**Biochemist:** The target is an FHA domain-containing protein from Planctomycetota.

Target sequence: MARLILKSAVFAEGDIELSEFDLPVTLGRSHRADITINDLLLSRIHAKIGLGANGGFEIIDNESTNLTIVNNQDIDRVRLKTGDCILLGDTEIFVEIDAPEIDTHEKTTRELPLLNPREPVDPQ

Starting antibody Fv, numbered sequentially along each chain: VH: QVQLVQSGAEVKKPGSSVKVSCKAFGGSINSYSISWVRQAPGQGLEWMGRIIPIYDFTNYAQKFQGRVTLIADKSTNTAYMELSSLRSEDTAVYYCAGRELFSRGRRLDIWGQGTMVTVSS VL: DIQMTQSPSSLSASVGDRVTITCRASQGINSYLAWYQQKPEKAPKSLIYAASTLQSGVPSRFSGSGSGTDFTLTISSLQPEDFATYYCQQSRRIPWTFGGGTKVEIK

The two are predicted to dock like this:
Amino acid sequence: MARLILKSAVFAEGDIELSEFDLPVTLGRSHRADITINDLLLSRIHAKIGLGANGGFEIIDNESTNLTIVNNQDIDRVRLKTGDCILLGDTEIFVEIDAPEIDTHEKTTRELPLLNPREPVDPQ
Amino acid sequence: QVQLVQSGAEVKKPGSSVKVSCKAFGGSINSYSISWVRQAPGQGLEWMGRIIPIYDFTNYAQKFQGRVTLIADKSTNTAYMELSSLRSEDTAVYYCAGRELFSRGRRLDIWGQGTMVTVSS
Amino acid sequence: DIQMTQSPSSLSASVGDRVTITCRASQGINSYLAWYQQKPEKAPKSLIYAASTLQSGVPSRFSGSGSGTDFTLTISSLQPEDFATYYCQQSRRIPWTFGGGTKVEIK
């Protein structure tokens, strides 16, 4: 199951880690936001993070005054990826997406008897 | 109070590379965004890019994309700027400048002393 | 890239004068504007950020105003130590860009 990790100096209790079961979440200056950010340049409910149609994480601007910026671009809605930088007001939030490794063992059958010793070893 | 101290002046030939160091004292570079800004003789300031060491994150001005590499060595508390394929137009003072990640406002509030790089044949 | 245009490029003024320096962005930058002071052979020093917020330790004779595209740095009563070149800088978009500078000379 993929995890969205939000990293910012403003997160006093450390990185914020979200799974699909935590979504949607709102980000904003207000205590009514799920993730409250103490930044006067943010709207009260500035943006939200949810699942996109293809199951990836996306951020959506909530008609904010100062807009939501991802990788130097104003966005209405964008899919997030590892290495993205979200700018809300003065606050930069860095994105890491930690997806579980796909277990190819069943699909590649690497631990079958060594009938062909030239075959590579499972990278685990 | 953090202080940024840069390596000494360099004289380089066109086509070579230069690597300028920026060492932090009195605090960790992991607490900072480190930008590199240059100033040609008698000219204004030009932002080249930044690195955020704790997140291993870089941004480059398009003008320098492909020629500049920003590096941080957390174990020596030192940031580096490497500029390749040097030309005479790259003759400038090169500054590292820091912004504390916890600080409010987007500005460069801690500056190294500058490193003169002269590119001449 | 966002171009920052400063005016004037230089000026001469007397101690006690009110000095006004303007900065114009080629597109809207909200209040993502900082001002720096640079003396000869020295690194720049931050004066103002967020268009109008005075950096700690900076004298109150310095003030900034503006939002959007048009910004002003004002020195209400110029002092001898205010000889310098002043730069604006936007931080709305990468690359962060500086104005061309305004050299303030005392008559």

**Structural biologist:** All the structures and effects we discuss come from computation, not from experiment.

**Biochemist:** What does the first step, light-chain tyrosine 32 to phenylalanine, do?

**Structural biologist:** The mutant is predicted to bind more weakly, so the starting design stays. This CDR-L1 residue loses its hydroxyl, but neither version is placed reliably enough on the target to say why that matters.

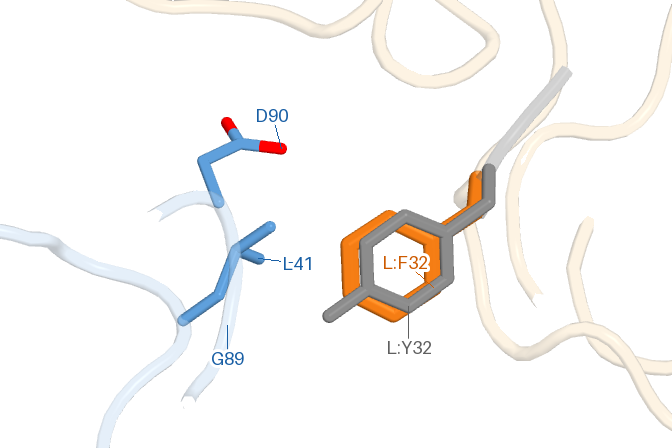
Light-chain tyrosine 32 to phenylalanine, with the old side chain gray, the new one orange, and target Leu41, Gly89 and Asp90 blue. Only one of the repeated predictions is pictured each time, with dashes for its possible hydrogen bonds; some don't hold up in repeat predictions, and the text doesn't count them.

**Biochemist:** And heavy-chain phenylalanine 102 to leucine?

**Structural biologist:** It is predicted to bind far more tightly and becomes the current lead. A credible binding arrangement emerges, with this CDR-H3 leucine against target Ala9 and Val10. That small hydrophobic patch may accommodate a branched side chain better than a ring.

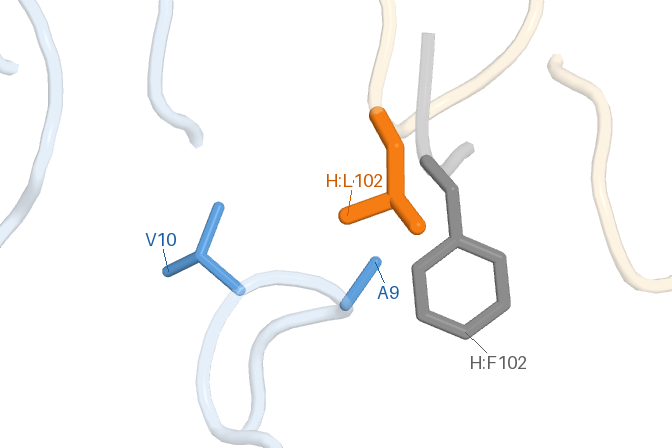
Heavy-chain phenylalanine 102 to leucine, beside target Ala9 and Val10.

**Biochemist:** What about light-chain arginine 93 to lysine, in CDR-L3?

**Structural biologist:** Predicted binding is about the same, and arginine stays. Arginine hydrogen-bonds to the backbone of target Asn72 and forms a salt bridge with target Asp74, while lysine simply rests against Asn72. Those polar contacts seem to bring little net benefit.

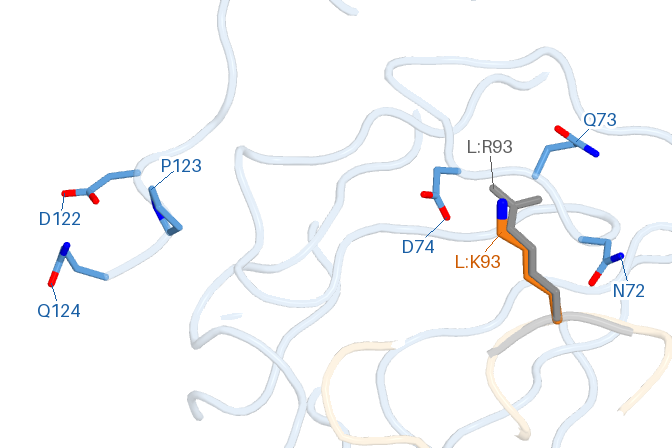
Light-chain arginine 93 to lysine, near target Asn72, Gln73 and Asp74.

**Biochemist:** How does heavy-chain tyrosine 55 to glutamate fare?

**Structural biologist:** This variant is predicted to bind far more weakly and is dropped. The CDR-H2 tyrosine lies against target Lys7, Ser8 and Phe94 and hydrogen-bonds to the target backbone at Ser8 and Ala9. With glutamate, the antibody has no dependable placement, probably because a carboxylate replaces neither the ring nor its hydrogen-bond donor.

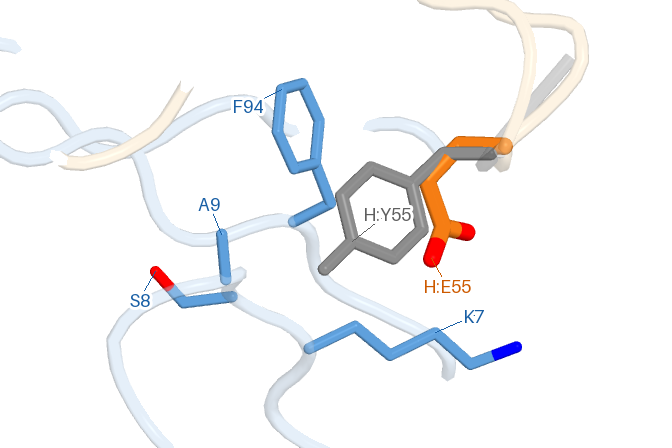
Heavy-chain tyrosine 55 to glutamate, overlaid on the earlier design's pose, with target Lys7, Ser8, Ala9 and Phe94.

**Biochemist:** What follows from heavy-chain arginine 106 to glycine?

**Structural biologist:** Weaker predicted binding, so the current lead holds. In CDR-H3, arginine contacts target Leu87 and Asp90 and forms a salt bridge with target Glu92. Glycine, lacking both reach and charge, only grazes Asp90.

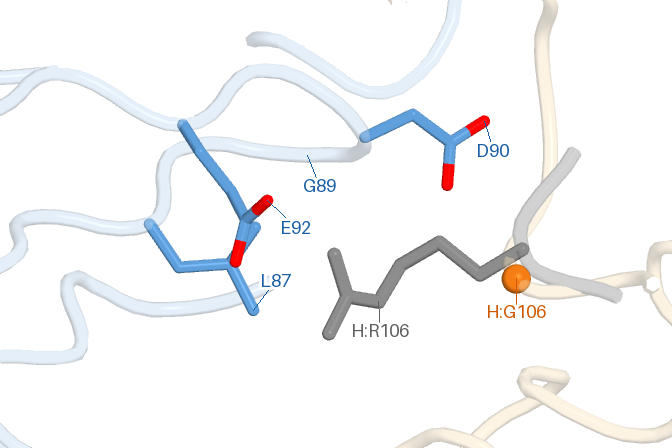
Heavy-chain arginine 106 to glycine, with target Leu87, Asp90 and Glu92.

**Biochemist:** And heavy-chain leucine 101 to lysine, in the same loop?

**Structural biologist:** That is predicted to bind more weakly, and leucine remains. Both side chains touch target Ala9, but light-chain Tyr32 loses its contact with target Leu41. A charge beside the nonpolar alanine may be unfavorable.

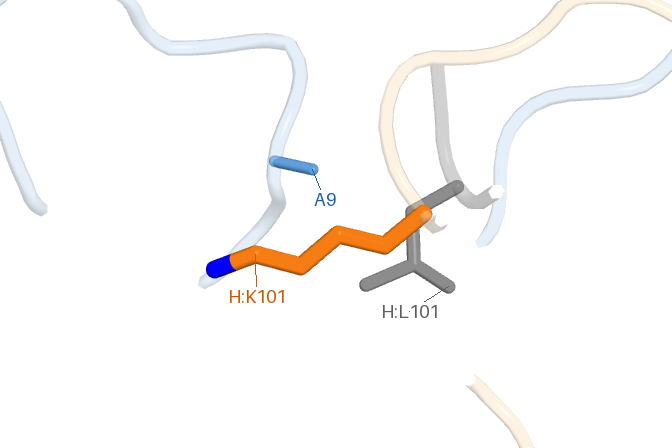
Heavy-chain leucine 101 to lysine, next to target Ala9.

**Biochemist:** What happens with light-chain isoleucine 94 to glycine?

**Structural biologist:** The design is predicted to bind much more weakly and is set aside. This CDR-L3 isoleucine uses its backbone to hydrogen-bond to target Asn72, whereas the glycine variant has no reliable placement. Glycine has the same backbone groups, so added loop flexibility is a plausible cause.

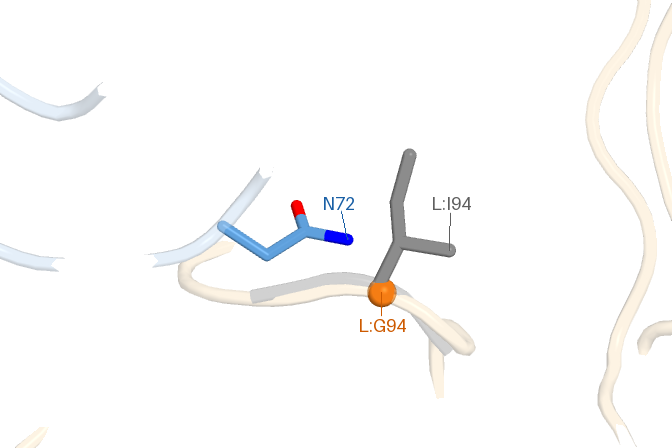
Light-chain isoleucine 94 to glycine, beside target Asn72.

**Biochemist:** How about light-chain arginine 93 to aspartate?

**Structural biologist:** Far tighter binding is predicted, making this the current lead. Aspartate rests against target Asn72, giving up arginine's hydrogen bond there and its salt bridge to target Asp74. The antibody shifts: light-chain Arg92 moves its hydrogen bond from the backbone of target Asn66 to that of Asn72, and light-chain Asn30 also releases Asn66. Light-chain Tyr32 trades target Leu41 for Leu87, and heavy-chain Arg106 settles against target Glu92. Since lysine changes little, the charge reversal may favor this new seating.

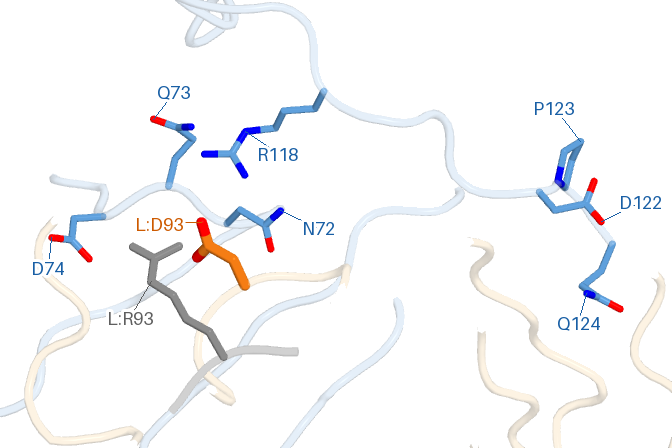
Light-chain arginine 93 to aspartate, near target Asn72, Gln73, Asp74 and Arg118.

**Biochemist:** What does heavy-chain arginine 104 to glutamine do?

**Structural biologist:** It is predicted to bind more tightly, and the mutation joins the current lead. The CDR-H3 arginine only brushes target Leu40 and Asp90. Glutamine fits against target Asp39 and Leu40, hydrogen-bonding to Asp39, Asp90 and the Leu40 backbone. The antibody shifts and heavy-chain Tyr55 leaves target Phe94, but the shorter amide's fit apparently outweighs that.

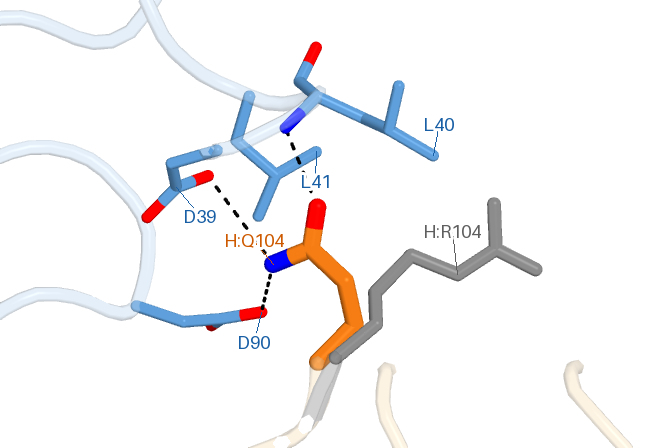
Heavy-chain arginine 104 to glutamine, among target Asp39, Leu40, Leu41 and Asp90.

**Biochemist:** And heavy-chain arginine 106 to asparagine?

**Structural biologist:** Predicted binding weakens, so arginine is kept. Asparagine still touches target Asp90 but loses target Leu87 and Glu92, including the salt bridge. As with glycine, length and positive charge seem to be what is missing.

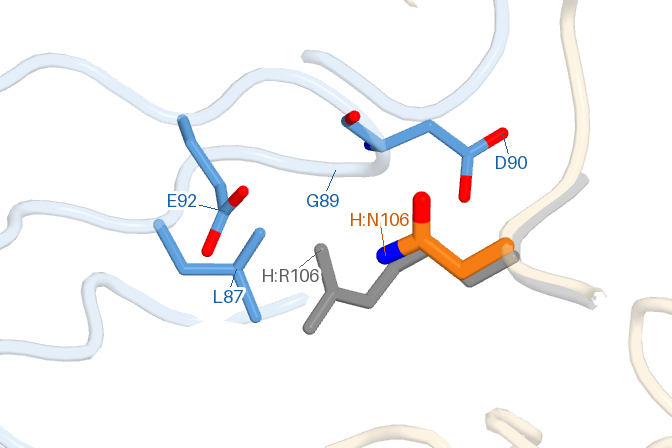
Heavy-chain arginine 106 to asparagine, with target Leu87, Asp90 and Glu92.

**Biochemist:** What comes of heavy-chain threonine 58 to isoleucine?

**Structural biologist:** Essentially no change in predicted binding, and threonine stays. Neither residue makes a consistent target contact from this CDR-H2 position.

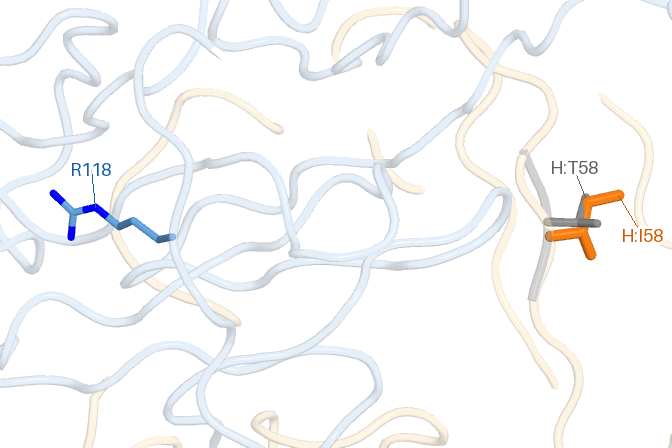
Heavy-chain threonine 58 to isoleucine, shown with target Arg118.

**Biochemist:** How does heavy-chain glycine 105 to tryptophan turn out?

**Structural biologist:** The mutant is predicted to bind far more weakly and is discarded. Glycine's backbone, in CDR-H3, hydrogen-bonds to target Asp90, which tryptophan hardly touches. The bulky ring probably forces the accompanying shift of the antibody, and heavy-chain Tyr55 regaining target Phe94 does not compensate.

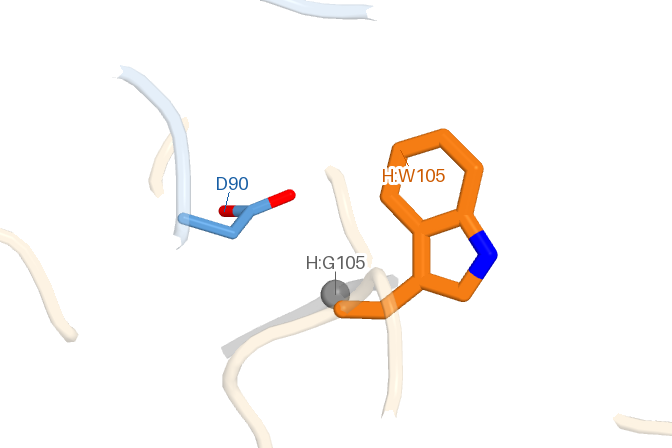
Heavy-chain glycine 105 to tryptophan, beside target Asp90.

**Biochemist:** What about light-chain tyrosine 32 to tryptophan?

**Structural biologist:** This step gives weaker predicted binding, so tyrosine remains. Both rings contact target Gly89 and hydrogen-bond to its backbone. Tryptophan exchanges target Leu87 for Ile69 and adds a hydrogen bond to target Asp90, while heavy-chain Arg106 loses its packing against target Glu92. The larger ring may disturb the surrounding fit.

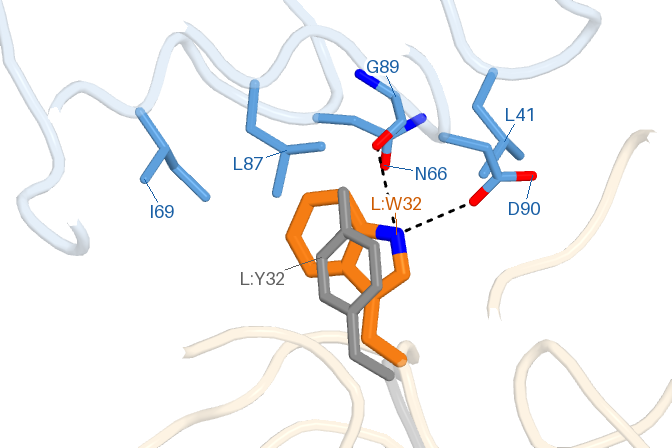
Light-chain tyrosine 32 to tryptophan, with target Ile69, Leu87, Gly89 and Asp90.

**Biochemist:** And heavy-chain glutamine 104 to phenylalanine?

**Structural biologist:** It is predicted to bind more weakly than the current lead, which keeps glutamine. The antibody shifts, and the ring merely skims target Asn38, Asp39, Leu40 and Asp90. Losing the amide's hydrogen bonds in this largely polar patch is the likely cost.

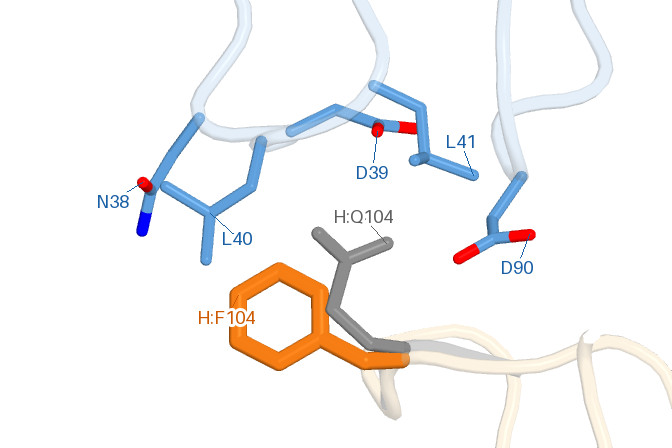
Heavy-chain glutamine 104 to phenylalanine, near target Asn38, Asp39, Leu40 and Asp90.

**Biochemist:** What is the effect of heavy-chain phenylalanine 57 to leucine?

**Structural biologist:** Predicted binding is comparable, and the mutation is not carried forward. Either side chain reaches target Phe94 from CDR-H2, and with leucine, heavy-chain Tyr55 touches it too. An aromatic ring seems optional here.

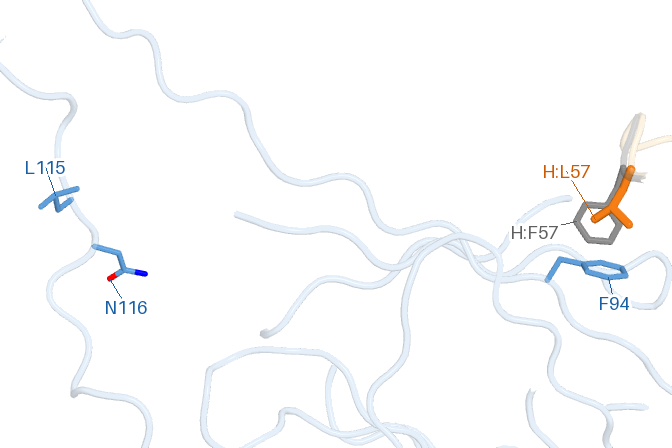
Heavy-chain phenylalanine 57 to leucine, with target Phe94, Leu115 and Asn116.

**Biochemist:** How about light-chain arginine 92 to isoleucine?

**Structural biologist:** That design is predicted to bind much more weakly, so this CDR-L3 arginine stays. Isoleucine preserves the contact with target Ile69 but loses the hydrogen bond to the target's Asn72 backbone and the salt bridge to target Asp74. Heavy-chain Gln104 also loses target Asp39 and its hydrogen bond to the Leu40 backbone, suggesting that the arginine helps position both chains.

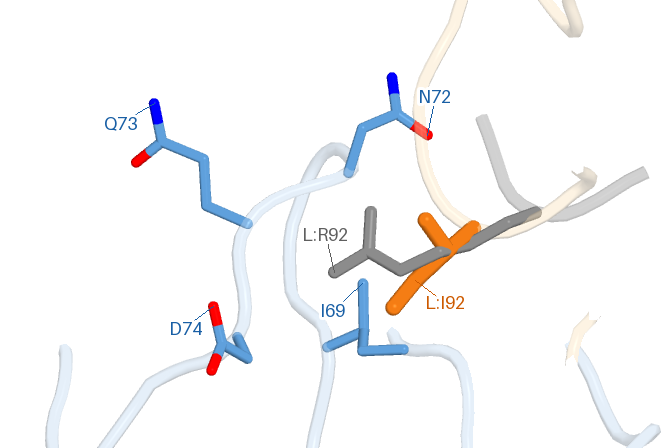
Light-chain arginine 92 to isoleucine, near target Ile69, Asn72 and Asp74.

**Biochemist:** And heavy-chain phenylalanine 57 to tyrosine?

**Structural biologist:** It is predicted to bind about as tightly, leaving the current lead unchanged. Both rings lie against target Phe94, and the hydroxyl adds no evident contact.

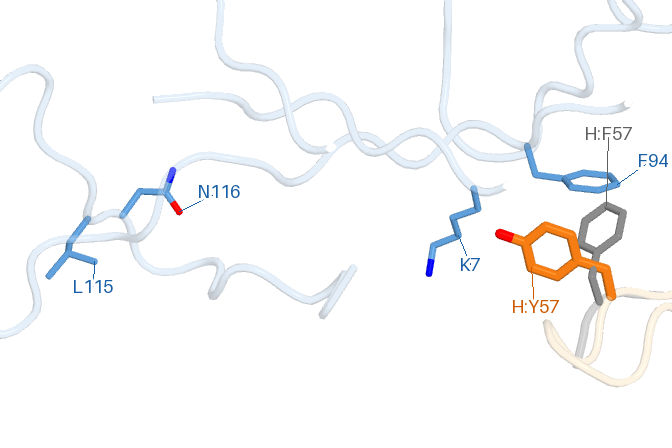
Heavy-chain phenylalanine 57 to tyrosine, with target Lys7, Phe94, Leu115 and Asn116.

**Biochemist:** Which design is best overall?

**Structural biologist:** The one combining heavy-chain phenylalanine 102 to leucine, light-chain arginine 93 to aspartate and heavy-chain arginine 104 to glutamine. It is predicted to bind far more tightly than the start, with a confidently modelled interface.

Its sequence: VH: QVQLVQSGAEVKKPGSSVKVSCKAFGGSINSYSISWVRQAPGQGLEWMGRIIPIYDFTNYAQKFQGRVTLIADKSTNTAYMELSSLRSEDTAVYYCAGRELLSQGRRLDIWGQGTMVTVSS VL: DIQMTQSPSSLSASVGDRVTITCRASQGINSYLAWYQQKPEKAPKSLIYAASTLQSGVPSRFSGSGSGTDFTLTISSLQPEDFATYYCQQSRDIPWTFGGGTKVEIK

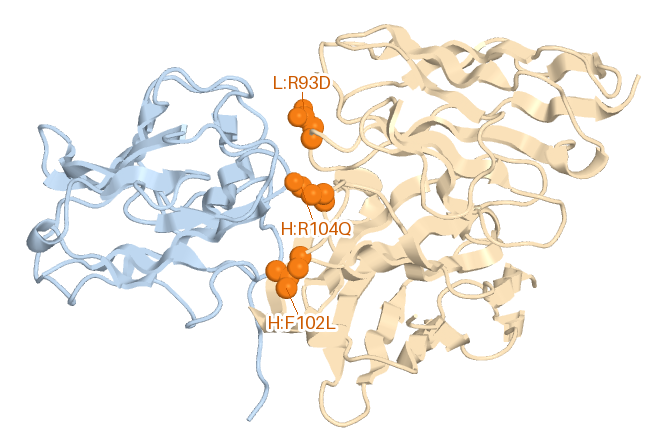
The whole final complex, with the target pale blue, the antibody pale orange and the side chains that differ from the start as orange spheres.

**Biochemist:** So what does this target want from a binder?

**Structural biologist:** The predictions favor heavy-chain leucines at 101 and 102 against the target's Ala9–Val10 patch, with heavy-chain Tyr55 bonding to the neighboring target backbone. Heavy-chain Ile52 and Phe57 cover target Phe94, and position 57 accepts leucine or tyrosine too.

Around target Asp39, Asp90 and Glu92, they favor an amide at heavy-chain 104, glycine at 105 and a long, positive arginine at 106. Heavy-chain Arg50 pairs with target Glu92 and heavy-chain Arg99 bonds to the target's Asp90 backbone, though no mutation tests either. The preferred light-chain residues are Tyr32 against target Leu87 and Gly89, Arg92 reaching target Asp74, and Asp93 and Ile94 beside target Asn72.

The predictions disfavor glutamate at heavy-chain 55, lysine at 101, phenylalanine at 102 or 104, bulk at 105 and short side chains at 106. They also argue against phenylalanine or tryptophan at light-chain 32, isoleucine at 92 and glycine at 94. Nearby acidic target residues do not always call for arginine: it is favored at heavy-chain 106 and light-chain 92, but outdone at heavy-chain 104 and light-chain 93.